# A nanobody against a putative RNA methylase

The surface this nanobody covered was a helix and the strands beside it, largely hydrophobic but with charged residues along the edges. It belonged to a putative RNA methylase from Peptostreptococcaceae, possibly one domain of the protein.

Target sequence: MITNINSKDNEKLKYTRALLKSKNRNKESKFIIEGYRIVMLALECMANLDYVFINEEFENKKEHVKLLEDLDKKNTKIYKTTNKNFKELVDTENTQGIIGVVSFKKKN

Starting nanobody: DVQLQASGGGSVQAGGSLRLSCVASQNISNIQAIGWYRQVPGSQRERVALIFLFAAFYAGSVEGRFTISRDNAKNSIYLQMNNLKPEDSAVYYCRALDDGDYWGQGTQVTVSS

Backbone model:
Amino acid sequence: MITNINSKDNEKLKYTRALLKSKNRNKESKFIIEGYRIVMLALECMANLDYVFINEEFENKKEHVKLLEDLDKKNTKIYKTTNKNFKELVDTENTQGIIGVVSFKKKN
Amino acid sequence: DVQLQASGGGSVQAGGSLRLSCVASQNISNIQAIGWYRQVPGSQRERVALIFLFAAFYAGSVEGRFTISRDNAKNSIYLQMNNLKPEDSAVYYCRALDDGDYWGQGTQVTVSS
Repeated sequence: MITNINSKDNEKLKYTRALLKSKNRNKESKFIIEGYRIVMLALECMANLDYVFINEEFENKKEHVKLLEDLDKKNTKIYKTTNKNFKELVDTENTQGIIGVVSFKKKN
Repeated sequence: DVQLQASGGGSVQAGGSLRLSCVASQNISNIQAIGWYRQVPGSQRERVALIFLFAAFYAGSVEGRFTISRDNAKNSIYLQMNNLKPEDSAVYYCRALDDGDYWGQGTQVTVSS
């Protein structure tokens, strides 16, 4: 299930934006991963993938929709936001329209 | 853009050890995923060991026997392979995945019984 988040003041969006700073990543023990293939790899490796953000255009490709179905089957939260808000979550000029937030913890 | 050169393959008897090296043409400290895959003729490449955001992940068949490591100062990753078995025989490829998807040419590992 995809949850739409359009306000730049939304708490999930603000939290994710804060993870762009290494201090907050270290404090939260979380990382941001970017890209379709890298998110797919995280799912395959059963990394602790907490949630993903997608932009408005991510669903335009069939392979992207397949990844979203696979994420949903694993109960990974999927948030969709505007292209403008999404651009503030990435460091690249030519985003693939998806990022993931991964927890740093090992399984006991 | 990123060129990967794998080396360290060879022939060894079962129970032996080999160490693979992969040298990148560029700085690898920020690459999101980097590691080793292997392929036998007629099969798809399979993931062997991967460094993903400072955590190492291993295929079940090699866990406890193989160790992946990274030396960012040398732009290199390594695969230490201990207690080798005939089923470990394959061409081993290093891979770097970031904005692009880059593969080395591979190095042959042959384990005889």

Numbering ran sequentially along each chain, without an antibody scheme. The target's helix presented Arg37, Ile38, Leu41, Ala42, Glu44 and Cys45, and its strands Phe31, Ile32, Ile33, Glu34 and Val102. Its loops added Ala47, Thr92, Gln96 and Phe104. The nanobody met this surface with all three binding loops, CDR1 to CDR3, and with framework Arg47.

All structures were predicted, and every effect came from comparing computed interfaces, with nothing measured. Each design was made from the best design so far and judged against it.

## The flanks of the interface

We began with F57Y, which was predicted to be harmless but brought no gain. This CDR2 ring lay against the target's Cys45 with or without the added hydroxyl, while the binder's Phe52 lost touch with the target's Ile33. The starting design stayed.

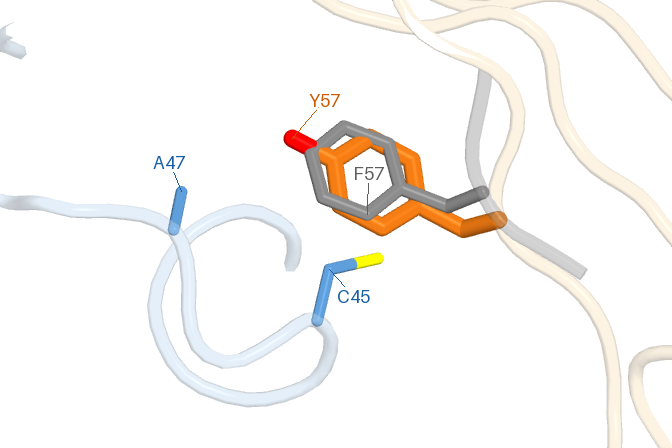
F57Y near the target's Cys45 and Ala47, with the old side chain gray, the new one orange and target residues blue. Here and below, any dashes link polar atoms that lie close in one sampled model; the description keeps to bonds found in a majority of the models.

F54E+D99Y outperformed the start in silico. In CDR2, Phe54 had touched the target's Phe31 and Phe104, and glutamate retained only Phe31. In CDR3, Asp99 had merely grazed the target's Thr92 and Gln96, whereas tyrosine reached Glu34 and Thr92 and hydrogen-bonded to Glu34. A neutral donor plausibly suited that acidic neighbor, but neither replacement could be credited alone. Both were carried forward.

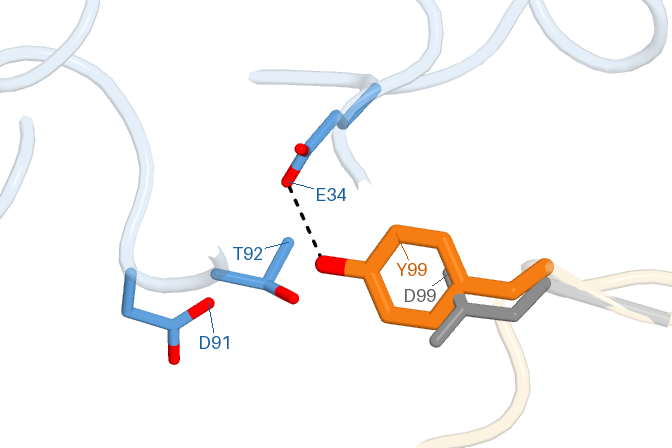
D99Y with the target's Glu34, Asp91 and Thr92.

On this new background, F57Y was predicted to strengthen binding. The ring again rested on the target's Cys45, and this time the binder's Phe52 also reached that cysteine. The tyrosine's own contacts did not explain the gain, so its value may have depended on how the surrounding loop sat. This became the best design so far.

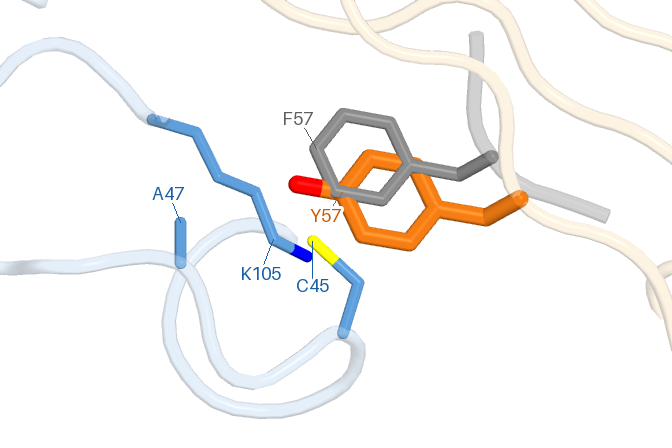
F57Y with the target's Cys45, Ala47 and Lys105.

## CDR2 and CDR3 along the helix

F52W+D98Y was expected to hurt badly. Phe52 had sat among the target's Ile33, Ile38, Ala42, Cys45 and Ala47, while Asp98 in CDR3 only brushed Glu34 and Ile38. With both enlarged, the nanobody could not be placed reliably. Crowding was a reasonable guess, though either replacement might have contributed, and the pair was dropped.

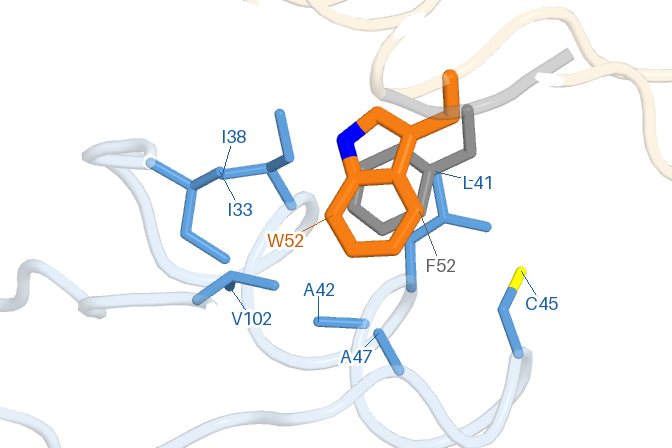
F52W among target residues including Ile33, Ile38, Ala42 and Cys45.

L97Y was predicted to diminish binding sharply. This CDR3 leucine had lain along the target's Arg37, Ile38 and Leu41, and tyrosine held only Leu41. The binder's Gln32 also lost the target's Ile38, and Phe52 lost the target's Ala47. A long, flat ring apparently fitted the helix less well than a compact branched chain, so leucine stayed.

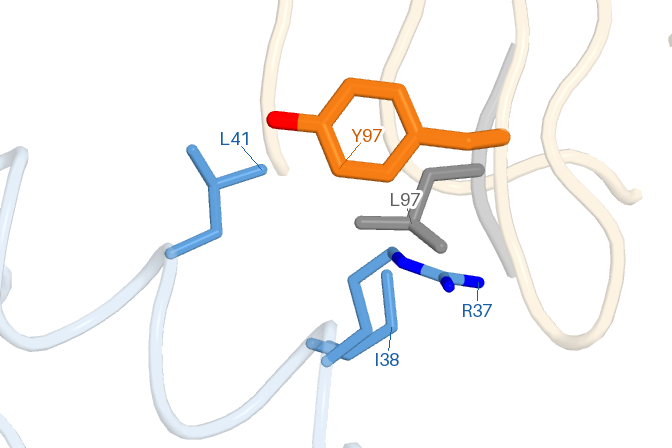
L97Y against the target's Arg37, Ile38 and Leu41.

D98N+Y99H made no appreciable predicted difference. Asparagine had no lasting contact where Asp98 had skimmed the target, and histidine leaned on the target's Glu34 as Tyr99 did in the best design so far. One polar ring seemed able to stand in for another, but the pair was not adopted.

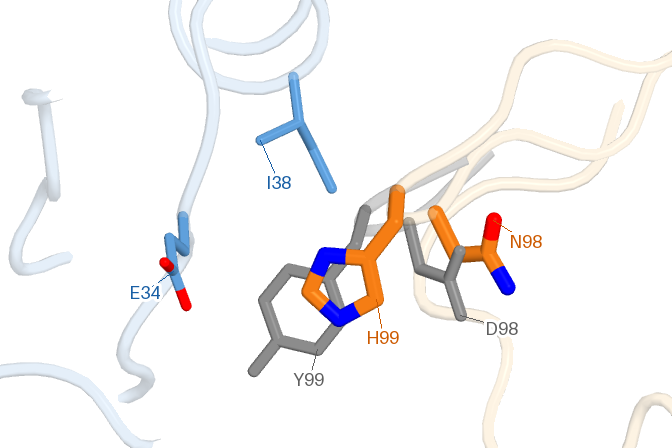
D98N+Y99H beside the target's Glu34 and Ile38.

F52Y+D101W underperformed severely in silico, and no dependable binding arrangement emerged. The first replacement added a hydroxyl to a ring in hydrophobic surroundings. The second removed a CDR3 aspartate that had formed a salt bridge with the target's Arg37. Either could have been costly, and neither was kept.

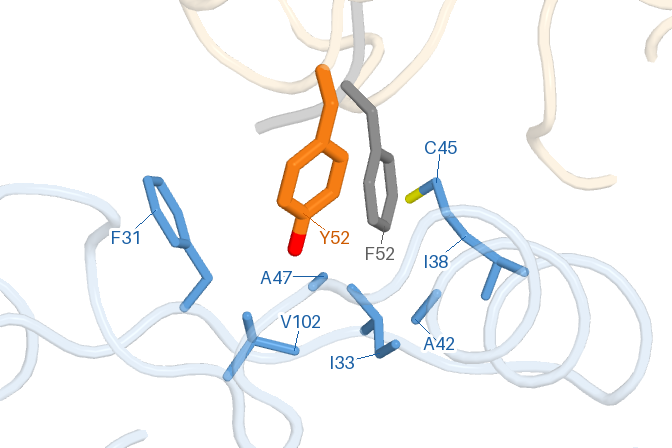
F52Y laid onto the earlier design's pose, with target residues including Phe31, Ile33, Ile38 and Ala42.

For E54D+D101V, the prediction was much weaker binding. The shorter Asp54 hardly reached the target's Phe31, and Val101 gave up the salt bridge to Arg37 without finding another partner. Elsewhere, the binder's Gln32 lost a hydrogen bond to the target's Ile32 backbone, Leu53 lost Ile33, and Leu97 lost Arg37. The missing charge pair was a plausible cause, though it was not isolated. Both replacements were discarded.

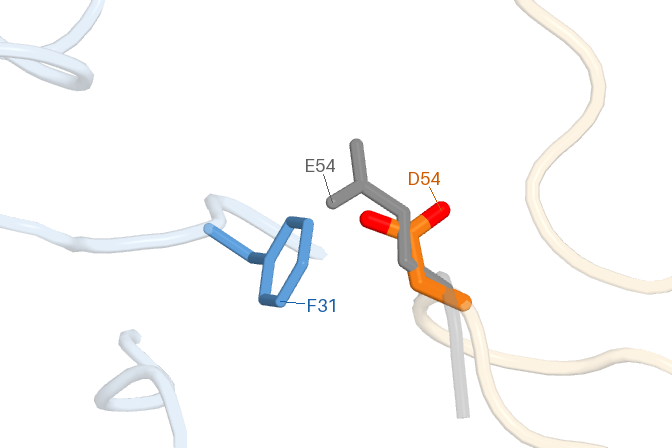
E54D next to the target's Phe31.

## The hydrophobic patch and its rim

F52W alone was predicted to be very harmful. Compared with phenylalanine, tryptophan kept the target's Ile33, Ala42 and Ala47 and gained Leu41, but lost Ile38 and Cys45. Its neighbors suffered too: Glu54 came off the target's Phe31, and Tyr57 off Cys45. Gln32 shifted its hydrogen bond from the target's Ile32 backbone to that of Glu34. The larger ring probably pushed CDR2 out of place, and it was rejected.

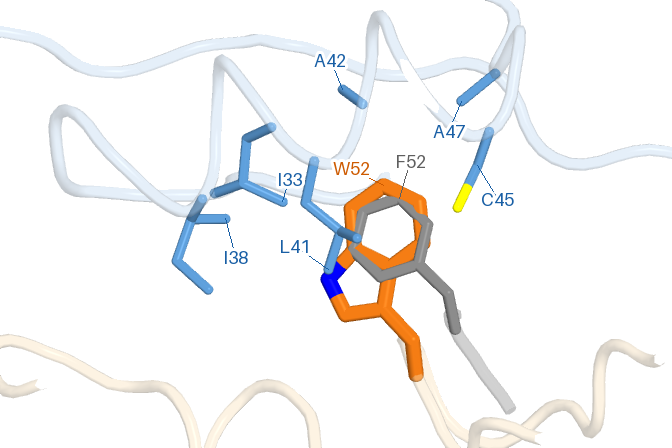
F52W with target residues including Ile33, Leu41, Ala42 and Ala47.

F52L was predicted to boost binding. Leucine kept the target's Ile33 and Ala42 and gained Phe31, giving up Ile38, Cys45 and Ala47. Around it, the binder's Glu54 reached the target's Phe104 and Ala55 reached Phe31, although Leu53 left Val102 and Tyr99 no longer lay against Glu34. Gln32 made the same backbone switch seen with tryptophan, so that alone could not explain the gain. The smaller side chain seemed to let CDR2 settle toward the target's aromatic rings. This became the best design so far.

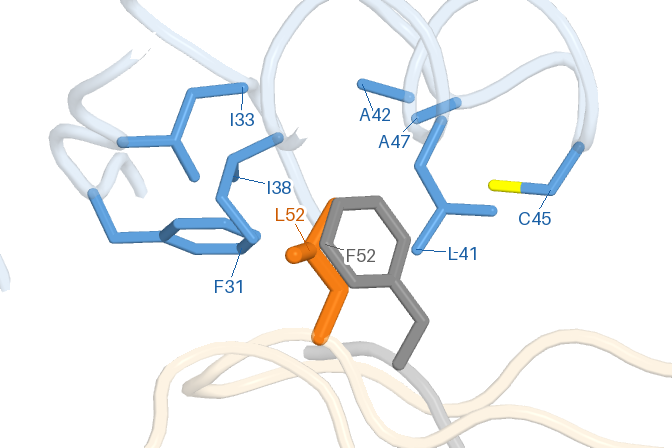
F52L with target residues including Phe31, Ile33 and Ala42.

D98L was expected to hurt considerably. Aspartate had only just reached the target's Ile38, and leucine made no consistent contact. The binder's Leu52 gained Ile38, but Tyr99 lost both its hydrogen bond to the target's Glu34 and its contact with Gln96. A greasy side chain with nothing to cover may have unsettled CDR3, and Asp98 remained.

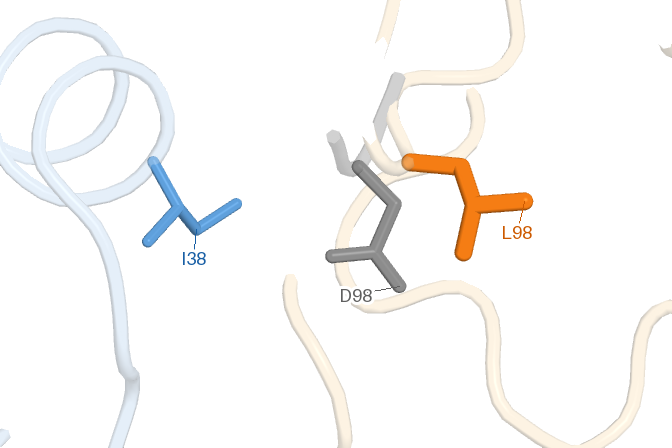
D98L near the target's Ile38.

With E54P, the design underperformed by a wide margin in silico. Proline touched the target's Phe31 and Phe104 just as glutamate had, but the adjacent Leu53 lost the target's Phe31 and Ile33. Proline restricts the backbone and lacks an amide hydrogen, so it likely distorted the loop. It was not retained.

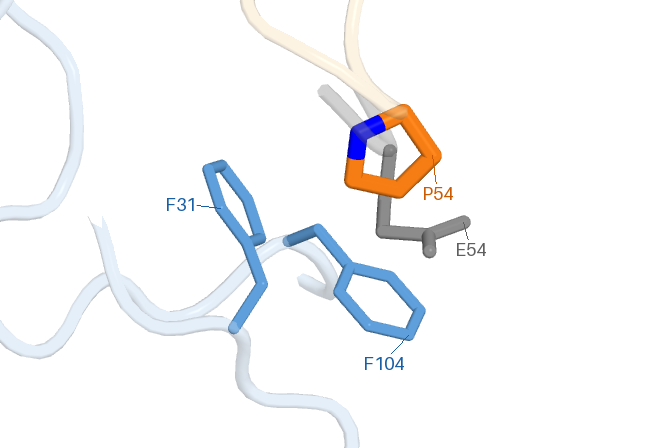
E54P against the target's Phe31 and Phe104.

## Around the target's strands

Q32M was predicted to weaken binding greatly. In CDR1, Gln32 had hydrogen-bonded to the backbone of the target's Glu34 while resting against Ile38. Methionine touched both residues but lost the bond. A nonpolar chain of similar length probably left that backbone group without a partner, so glutamine stayed.

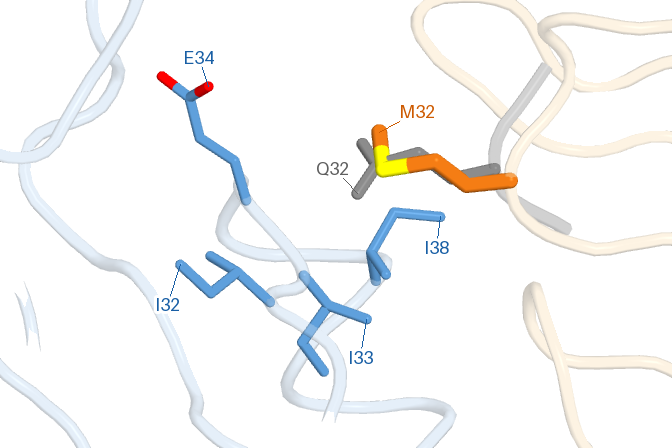
Q32M with the target's Ile32, Ile33, Glu34 and Ile38.

E54A was expected to hurt. Alanine still touched the target's Phe31 and Phe104, so the contacts offered no clear explanation. A lone methyl group may simply have covered less of those rings. Glu54 was kept.

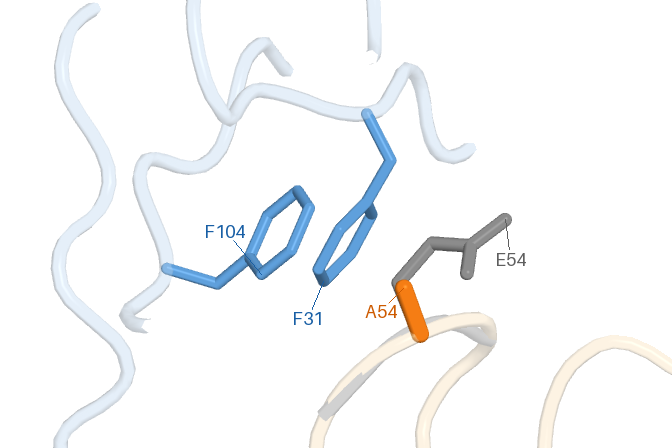
E54A beside the target's Phe31 and Phe104.

Q32E was predicted to be strongly harmful. Glutamate preserved both the hydrogen bond to the target's Glu34 backbone and the contact with Ile38. Farther away, the binder's Arg47 lost its packing against the target's Glu44, and Glu54 left Phe31 and Phe104. Placing a negative charge near an acidic residue and a hydrophobic surface was perhaps the problem. Taken with methionine, this suggested a need for a polar but neutral group, and glutamine remained.

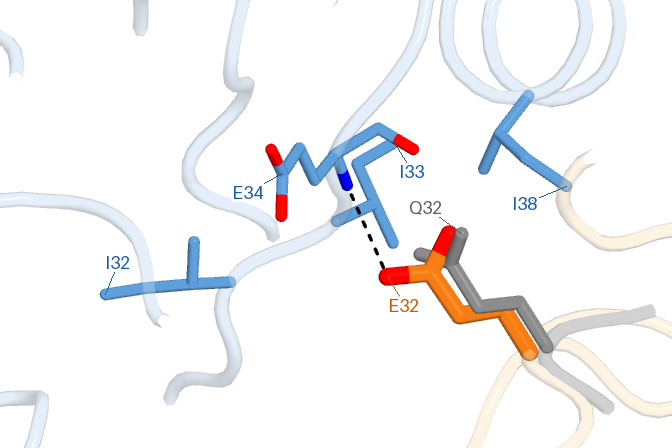
Q32E with the target's Ile32, Ile33, Glu34 and Ile38.

E54D+A56G underperformed in silico. Where glutamate had contacted both of the target's nearby phenylalanines, aspartate only grazed Phe104, although the binder's Ala55 now reached that ring. Position 56 had no stable contact as alanine or glycine. Shorter reach or a looser loop could each have accounted for the loss, and the pair was set aside.

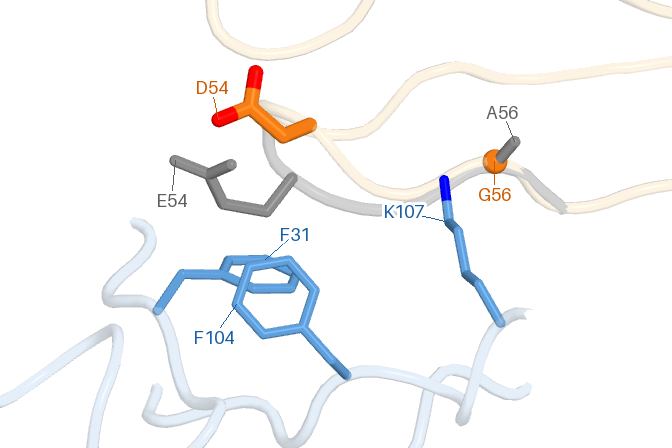
E54D+A56G near the target's Phe31, Phe104 and Lys107.

Y99E was predicted to leave binding about the same. Tyrosine's hydrogen bond to the target's Glu34 and its contact with Gln96 both vanished, and glutamate formed nothing lasting in their place. Those contacts therefore seemed dispensable, which cautioned against crediting them for the earlier gain or blaming their loss for the D98L result. Tyr99 stayed.

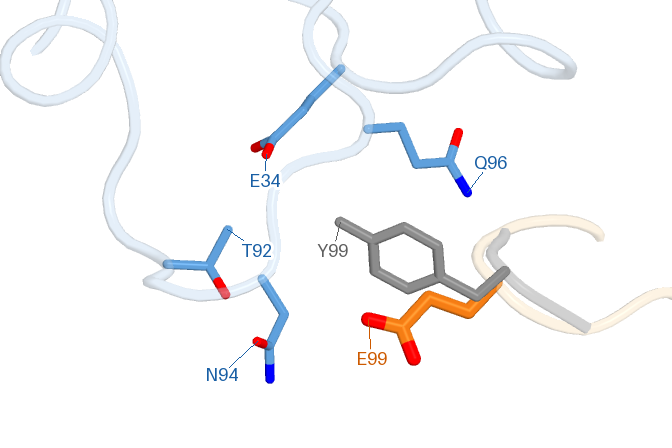
Y99E with the target's Glu34, Thr92, Asn94 and Gln96.

D98N by itself was predicted to be harmless. Like aspartate, asparagine made only glancing contact with the target's Ile38. Set beside leucine, this suggested that a small polar side chain mattered here more than a charge. With no gain, it was not carried forward.

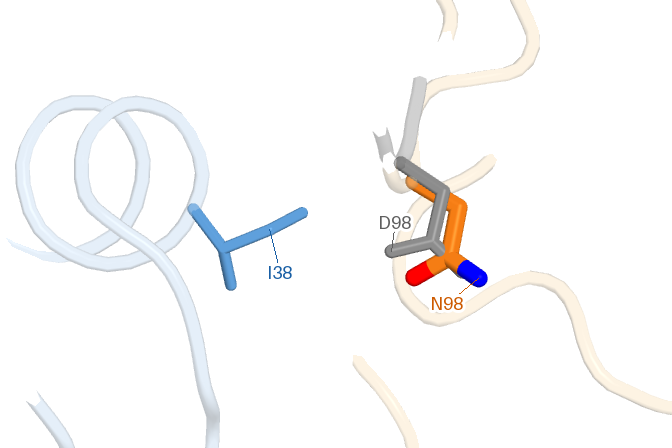
D98N near the target's Ile38.

E54V performed about level with the best design so far in silico. Valine maintained contact with the target's Phe31 and Phe104, while the binder's Tyr99 traded Glu34 and Gln96 for a hydrogen bond to the target's Thr92. Position 54 apparently needed no charge, and enough carbon surface against the rings may have sufficed. Glu54 was retained.

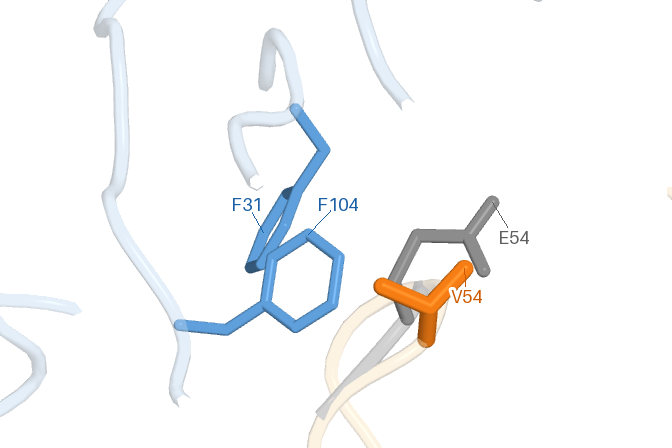
E54V against the target's Phe31 and Phe104.

## The whole interface

The best design overall carried F52L+F54E+F57Y+D99Y. It far outperformed the starting nanobody in silico, and its interface was predicted with confidence.

Its sequence: DVQLQASGGGSVQAGGSLRLSCVASQNISNIQAIGWYRQVPGSQRERVALILLEAAYYAGSVEGRFTISRDNAKNSIYLQMNNLKPEDSAVYYCRALDYGDYWGQGTQVTVSS

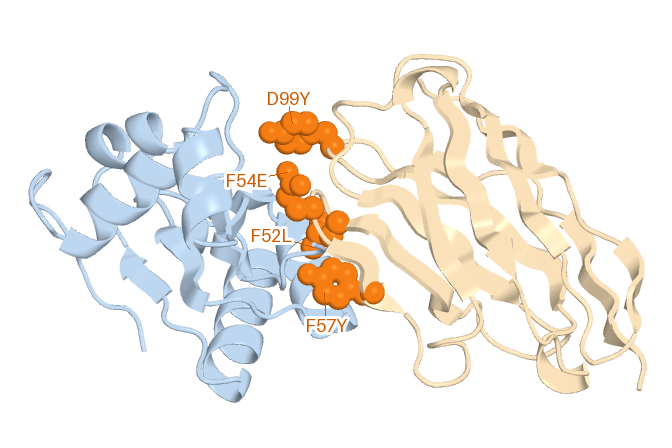
The final complex, with the target pale blue, the binder pale orange and the side chains that differ from the start as orange spheres.

What did this target want from a binder? The predictions favored a well-fitted hydrophobic CDR2, with Leu52 and Leu53 against the target's Phe31 and Ile33. At position 52, leucine was preferred to phenylalanine, and tryptophan was much worse. At position 54, glutamate or valine served against the target's Phe31 and Phe104, whereas alanine and both aspartate-containing designs fell behind. Tyr57, over the target's Cys45, helped in one background only.

Along the helix, the predictions favored a compact Leu97 on the target's Ile38. The binder's Leu50 covered Leu41 and Cys45, and its Arg47 paired with Glu44, though neither was varied. Asp101, paired with the target's Arg37, looked worth keeping, but it was only ever replaced alongside another residue.

At the strand, they favored a neutral, hydrogen-bonding Gln32 facing the target's Glu34 backbone. Position 98 suited aspartate or asparagine, and position 99 was fairly forgiving. The choices to avoid, by these predictions, were extra bulk at 52 or 97, proline at 54, leucine at 98, and methionine or a negative charge at 32.